A protein surface rich in charged and polar side chains poses an awkward problem: a binder must displace water from those groups and give them suitable partners in return. The site considered here, on a PadR family transcriptional regulator from Halobacteria, mixes such groups with aromatic rings across helices, strands and loops. All structures are computed, and every verdict on binding is a prediction drawn from scoring a modeled interface, with nothing measured.

The target sequence is: MRSDLSAAEVHELRQDVSKFQTRILEILAEEDRYGLAVKRELEDYYGEKVNHGRLYPNLDGLIDYGLVEKSQLDRRTNNYELTDAGRAFVENDLEWQNSHANEDNGGGE

The starting design, a 76-residue minibinder, is: SDINLDNPEDFKEEFKNMDPAFRKAIETAVREGEATITTLATIYAKEYEIDNEDTILDIADDLREAVEYYKKYYPQ

Computed backbone of the complex, before any changes:
């Protein structure tokens, strides 16, 4: 349930959500994925191995924050996807980054 | 940050930040032998409701690597 993410709630989550977790959210913003697929995307981003012992606690943390939802893709595989709140979090963060990254090119100031 | 596993302090930091269940799996494999690694990977995967063979094998690979470094830097 995303529709009532306040500025204060975004600020608090931004302080609690790690850089590593932010990458996970961005990966899931493209499409929902099972855990090994998330791991492989993170490894591509970092250019080094990502340990399963690091991955799953961080996915659980995002679920506890209400930003990610776990379901079963099939009997043997969990699927992870953004909640409405998770999508809003990523979009707000991306908008903030874009406004600052394009400040000289963005045509105003 | 970049981790150099040939540096004992880097491995110890990585180990400290691992999921406790994964740390326990490493310690169990060290104590009981490398033949247990696939079974331990399966047990670890089950804690996250995973029964996908490709994922279990990747966990086993992670476990195998971690056990090698653990043996190098921690007394048994």
């Amino acid at each position: 349930m995303r529709s009532d993410l306040s500025a204060a709630e975004v600020h608090e989550l931004r302080q609690d959500v790690s850089k590593f977790q932010t990458r996970i959210l961005e990966i899931l913003a493209e499409e929902d994925r099972y855990g090994l697929a998330v791991k492989r995307e993170l490894e591509d981003y970092y250019g080094e191995k990502v340990n399963h012992g690091r991955l799953y606690p961080n996915l659980d943390g995002l679920i506890d924050y209400g930003l990610v939802e776990k379901s079963q893709l099939d009997r043997r595989t969990n699927n992870y996807e953004l909640t409405d709140a998770g999508r809003a979090f990523v979009e707000n963060d991306l908008e903030w980054q874009n406004s600052h990254a394009n400040e000289d090119n963005g045509g105003g100031e | 940050s970049d981790i150099n596993l040939d540096n004992p302090e880097d491995f110890k930091e990585e180990f400290k930040n691992m999921d406790p269940a994964f740390r326990k799996a490493i310690e169990t494999a060290v104590r009981e032998g490398e033949a247990t690694i696939t079974t331990l990977a399966t047990i670890y995967a089950k804690e996250y409701e995973i029964d996908n063979e490709d994922t279990i094998l990747d966990i086993a690979d992670d476990l195998r690597e971690a056990v090698e470094y653990y043996k190098k830097y921690y007394p048994q």

Mutations always refer to the binder, and each mutant is made from, and compared with, the best design so far.

## Mutant 1: Glu49Asn/Asp58Trp

With Glu49Asn/Asp58Trp, predicted affinity falls. The binder's loop residue Glu49 only grazes the target, whereas Asp58, in helix 4, forms a salt bridge with target Lys39, hydrogen-bonds to His52 and packs against Leu36 and His52. A bulky, neutral indole cannot keep that ion pair, which makes Trp58 the likelier culprit. However, the mutant has no reliable docked model, and the mutations are not separated.

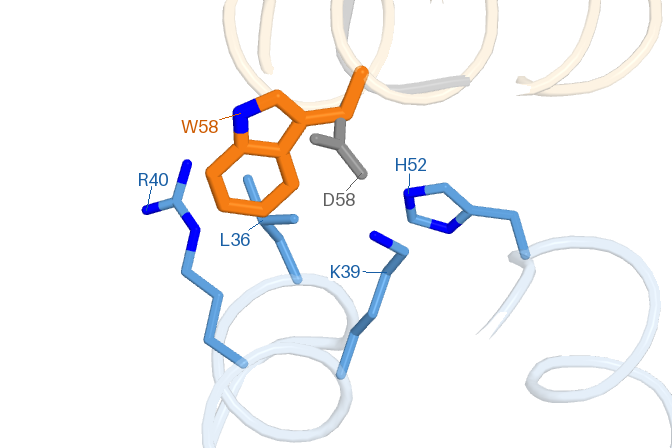
Asp58Trp is laid onto the earlier pose near target Leu36, Lys39, Arg40 and His52, with the old side chain gray, the new one orange and target residues blue. Each close-up shows one of several predicted models, with close polar atoms joined by dashes; some don't hold up in repeat predictions, and the text doesn't count them.

## Mutant 2: Asp58Gln

Asp58Gln is expected to be a weaker binder, and its placement on the target is uncertain. Glutamine can still hydrogen-bond, but it is longer and uncharged. The inference is that polarity alone is not enough beside target Lys39 and His52, where a short carboxylate fits.

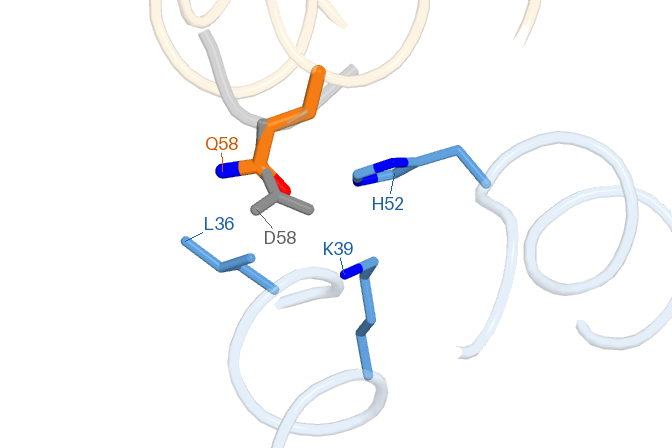
Asp58Gln is shown with target Leu36, Lys39 and His52.

## Mutant 3: Asp62His

Asp62His is predicted to bind worse. One helical turn beyond Asp58, the binder's Asp62 pairs with target Lys39 and Lys49, rests against Asn51 and hydrogen-bonds to the His52 backbone. A largely neutral imidazole is probably a poor substitute between lysines, though no dependable pose emerges to show it.

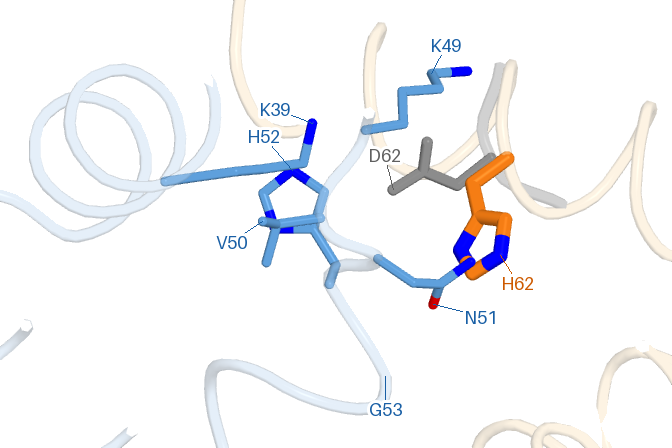
Asp62His is overlaid on the earlier pose beside target Lys39, Lys49, Asn51 and His52.

## Mutant 4: Phe22Ile/Tyr48Met

Phe22Ile/Tyr48Met is inferior by the score. In binder helix 2, Phe22 lies against target Asn51 and Gly53. In helix 3, Tyr48 packs on target Tyr56 while its backbone hydrogen-bonds to Asn78. Both replacements stay hydrophobic but change shape, which may loosen the packing. Without a trustworthy pose, neither can be singled out.

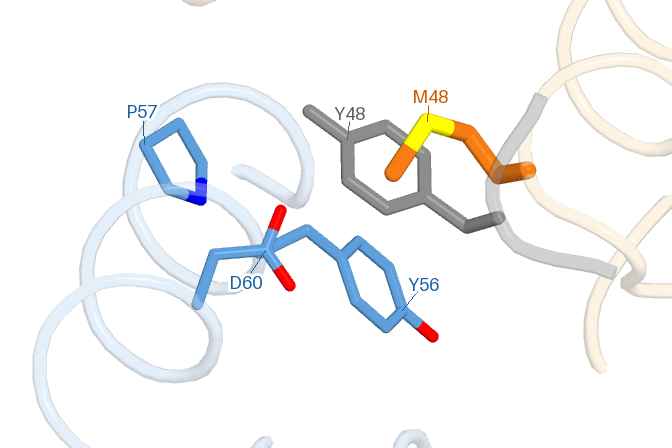
Tyr48Met is shown with target Tyr56, Pro57 and Asp60.

## Mutant 5: Asp19Ser/Asp62Glu

Asp19Ser/Asp62Glu is predicted to bind more weakly, and it cannot be docked with confidence. The binder's loop residue Asp19 packs on target Gly53 and Pro57 and makes a main-chain hydrogen bond with Gly53. Serine could keep that bond but offers less surface. Glu62 keeps its charge, yet the extra methylene may carry the carboxylate past the target's His52 backbone. Either change could be responsible.

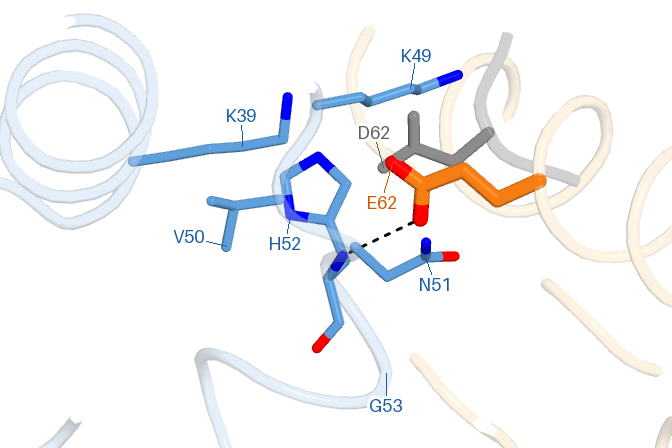
Asp62Glu is shown with target Lys39, Lys49, Asn51 and His52.

## Mutant 6: Thr55Ile

Thr55Ile leaves predicted affinity about the same. Thr55, in binder helix 4, skims target Tyr34, Leu36, His52 and Tyr56, while isoleucine packs properly against Tyr34 and Leu36. The contacts do not explain why this sensible hydrophobic pairing earns nothing. The starting design remains the best so far.

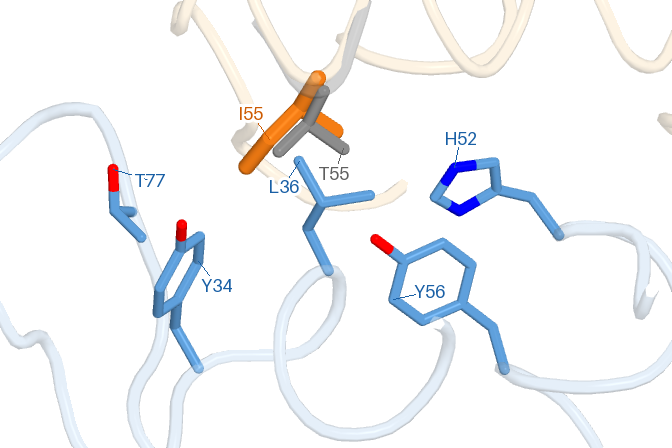
Thr55Ile is shown among target Tyr34, Leu36, His52 and Tyr56.

## Mutant 7: Tyr48Arg

With Tyr48Arg, predicted affinity rises sharply. Arginine keeps the packing on target Tyr56 and adds a salt bridge to Asp60. Its long stem and flat guanidinium can lie along an aromatic ring while delivering a positive charge, a combination that neither tyrosine nor methionine offers and that probably explains the gain. Binder Met18 also comes to rest on target Gly53. This mutant becomes the best design so far.

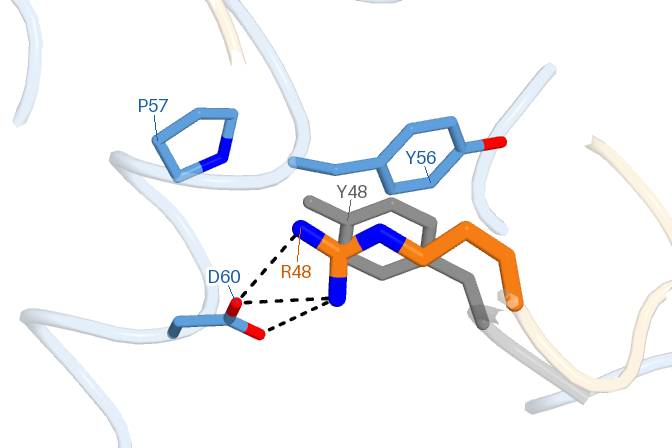
Tyr48Arg is shown with target Tyr56, Pro57 and Asp60.

## Mutant 8: Ala66Leu

Ala66Leu is predicted to bind more tightly. Ala66, in binder helix 4, hardly reaches target Asn51, and the longer leucine packs against it. Meanwhile, binder Glu14 gains a hydrogen bond to Asn51 and contact with Arg54. Filling the space beside Asn51 plausibly helps both directly and by settling nearby contacts. Leu66 is carried forward with Arg48.

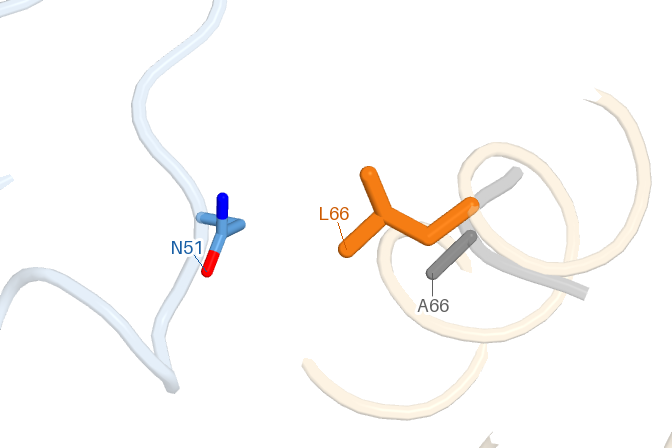
Ala66Leu is shown beside target Asn51.

## Mutant 9: Ile3Asn

Ile3Asn is expected to be a much weaker binder. Ile3, in the binder's N-terminal loop, packs on target Arg54. Arginine has a greasy stem as well as a charged tip, and a polar amide is presumably a poorer partner for it than isoleucine. The mutant has no convincing pose, so disruption of the binder's own packing is also possible.

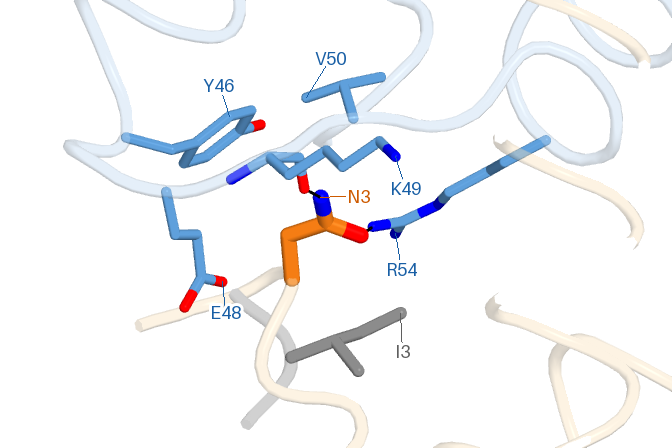
Ile3Asn is shown near target Tyr46, Glu48 and Arg54.

## Mutant 10: Glu14Ile/Glu65Asp

Predicted affinity falls with Glu14Ile/Glu65Asp. In binder helix 1, Ile14 makes no lasting contact with the target, giving up glutamate's hydrogen bond to Asn51 and its packing on Arg54. In helix 4, Asp65 forms a salt bridge with target Lys49, which Glu65 only brushes in the best design so far. The loss at position 14 seems to outweigh that gain, although neither mutation is tested alone.

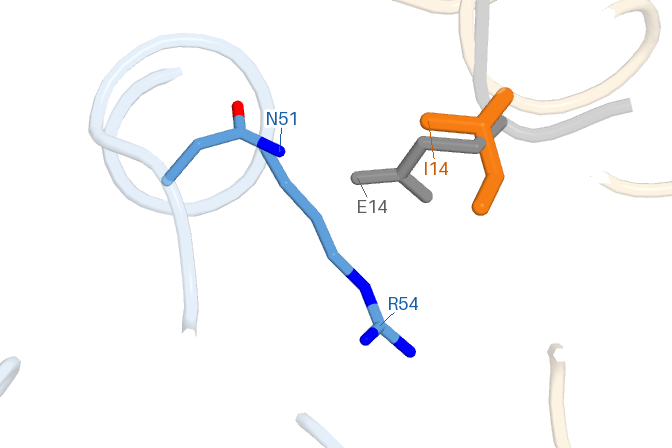
Glu14Ile is shown with target Asn51 and Arg54.

## Mutant 11: Arg48Tyr/Glu49Arg

Arg48Tyr/Glu49Arg is predicted to bind far worse. The restored tyrosine packs on target Tyr56 and has its backbone hydrogen bond to Asn78, but the salt bridge to Asp60 is gone. Binder Arg49 makes only glancing contact with target Gln72, Arg75, Arg76 and Thr77. Given mutant 7, losing Arg48 probably accounts for much of the drop, and placing a positive charge near the target's arginines may add to it.

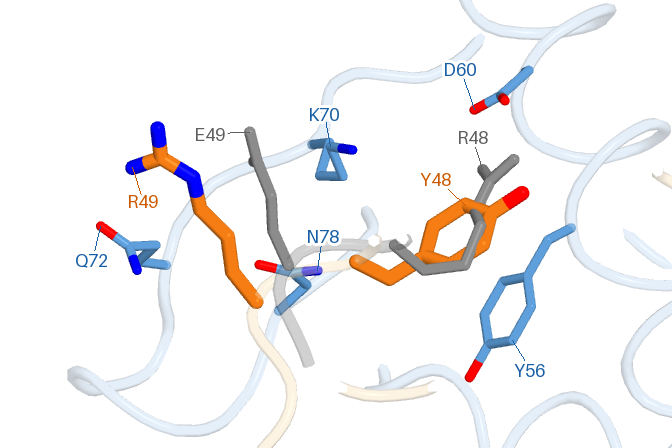
Arg48Tyr/Glu49Arg is shown with target Tyr56, Asp60, Lys70, Gln72 and Asn78.

## Mutant 12: Tyr44Phe

Tyr44Phe is essentially level by the score. Either ring packs against target Tyr56 from binder helix 3, suggesting that the hydroxyl contributes little. Tyr44 stays in the design.

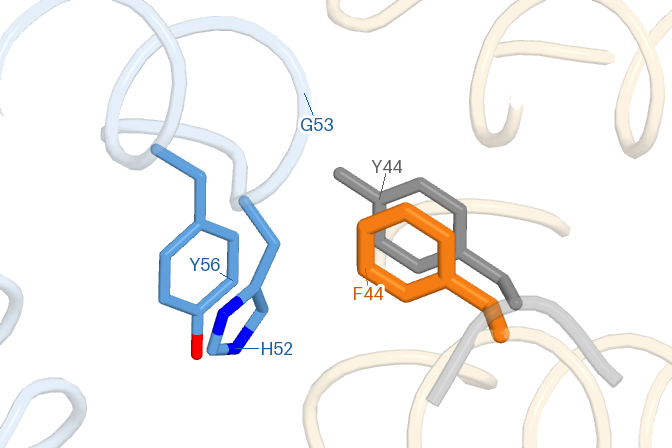
Tyr44Phe is shown with target His52, Gly53 and Tyr56.

## Mutant 13: Met18Ser

Met18Ser is predicted to bind about as well as the best design so far. The binder's loop methionine lies on target Gly53, whereas serine barely reaches Gly53 and Pro57. That packing appears dispensable, but removing it brings no advantage, so Met18 remains.

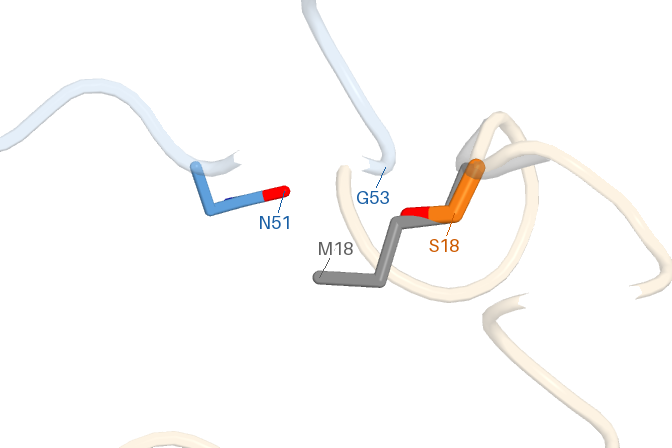
Met18Ser is shown with target Asn51 and Gly53.

## Mutant 14: Asp2Asn/Met18Thr

Asp2Asn/Met18Thr is predicted to bind more weakly. In the best design so far, Asp2 in the N-terminal loop packs on target Tyr46 and forms a salt bridge with Arg54. Asn2 loses both and lies against target Glu48 instead. Binder Thr18 keeps the contact with target Gly53, and binder Asp58 gains packing on target His52. Since position 18 tolerates serine, the missing charge at position 2 is the more probable cause.

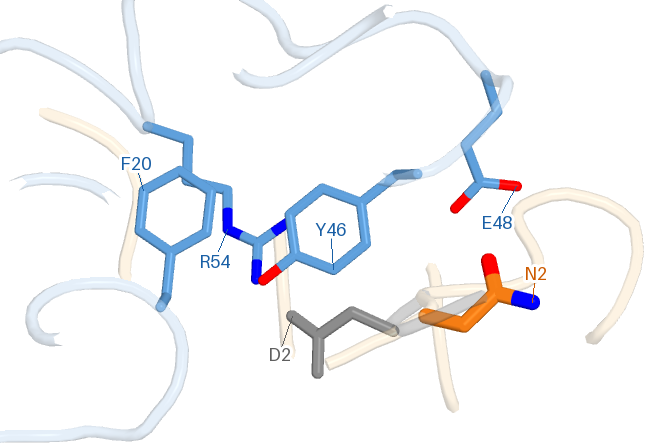
Asp2Asn is shown with target Phe20, Tyr46, Glu48 and Arg54.

## Mutant 15: Glu49Gly/Asp54Pro

Glu49Gly/Asp54Pro is superior by the score. Neither new residue does more than graze the target: Gly49 near Gln72 and the stretch from Arg75 to Asn78, and Pro54 near Leu36. Between them, binder Asn52 gains a hydrogen bond to the target's Arg76 backbone. The effect may be conformational, since glycine permits unusual loop angles and proline can stiffen the start of a helix, here helix 4. The credit cannot be divided, and both mutations are carried forward.

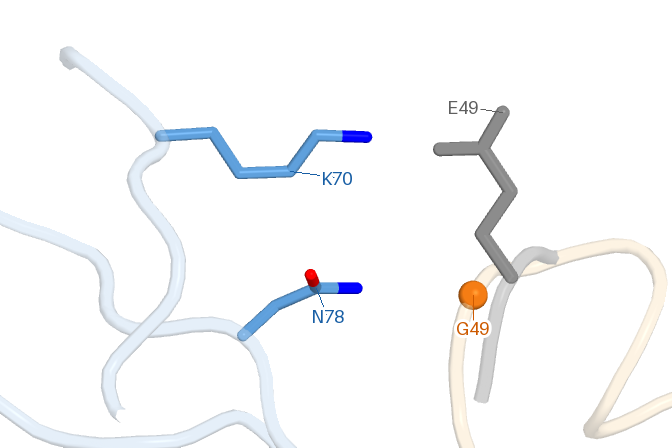
Glu49Gly is shown with target Lys70 and Asn78.

## Mutant 16: Asp62Ile

With Asp62Ile, predicted affinity falls steeply, and no credible pose is found. A hydrocarbon side chain can neither pair with target Lys39 and Lys49 nor accept a hydrogen bond from the His52 backbone. Together with the histidine and glutamate mutants, this suggests that the position needs aspartate's charge and perhaps also its short reach.

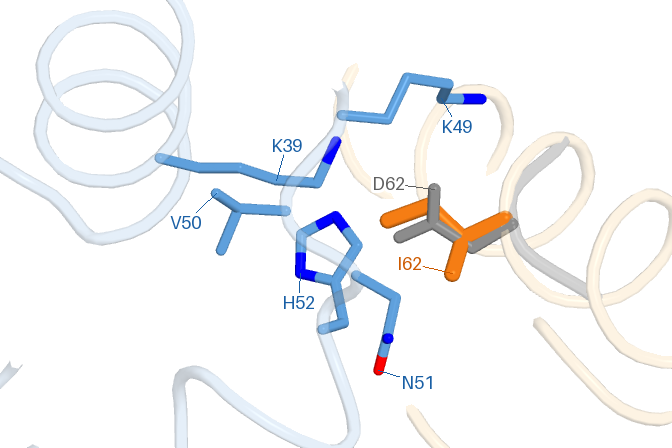
Asp62Ile is placed on the earlier pose beside target Lys39, Lys49, Asn51 and His52.

## The resulting design

The best design overall is mutant 15, which carries Tyr48Arg/Glu49Gly/Asp54Pro/Ala66Leu. It is predicted to bind far better than the starting design, with a confidently modeled interface.

Its sequence is: SDINLDNPEDFKEEFKNMDPAFRKAIETAVREGEATITTLATIYAKERGIDNEPTILDIADDLRELVEYYKKYYPQ

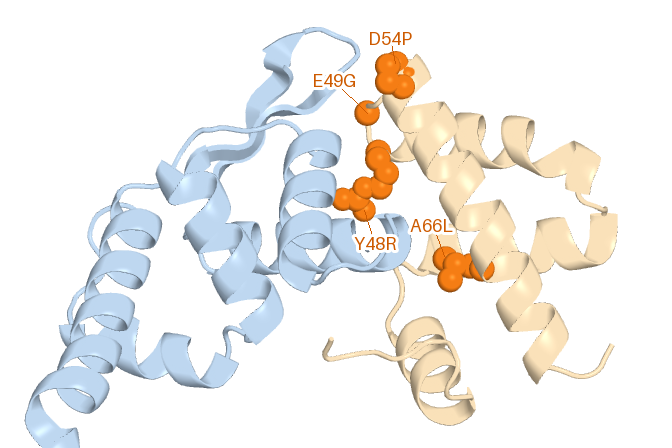
The whole final complex is shown with the target pale blue, the binder pale orange and the side chains that differ from the start as orange spheres.

## What this target wants

The predictions favor acids on binder helix 4: Asp58 facing target Lys39 and His52, and Asp62 facing Lys39, Lys49 and the His52 backbone. At binder position 48 they favor arginine, which lies on target Tyr56 and reaches Asp60. Around target Asn51 and Arg54, they favor hydrophobic packing from Leu66 and Ile3, probably supported by the carboxylates of Glu14 and Asp2.

Main-chain hydrogen bonds, from binder Asp19 to target Gly53 and from binder Asp51 to target Arg76, are present in both the starting and final models. Gly49 and Pro54 are favored as a pair, while binder positions 18, 44 and 55 tolerate the single changes tried. The changes to avoid, by these predictions, are neutral or bulky replacements for Asp58 and Asp62, a polar amide in place of Ile3, and giving up the positive charge that meets target Asp60.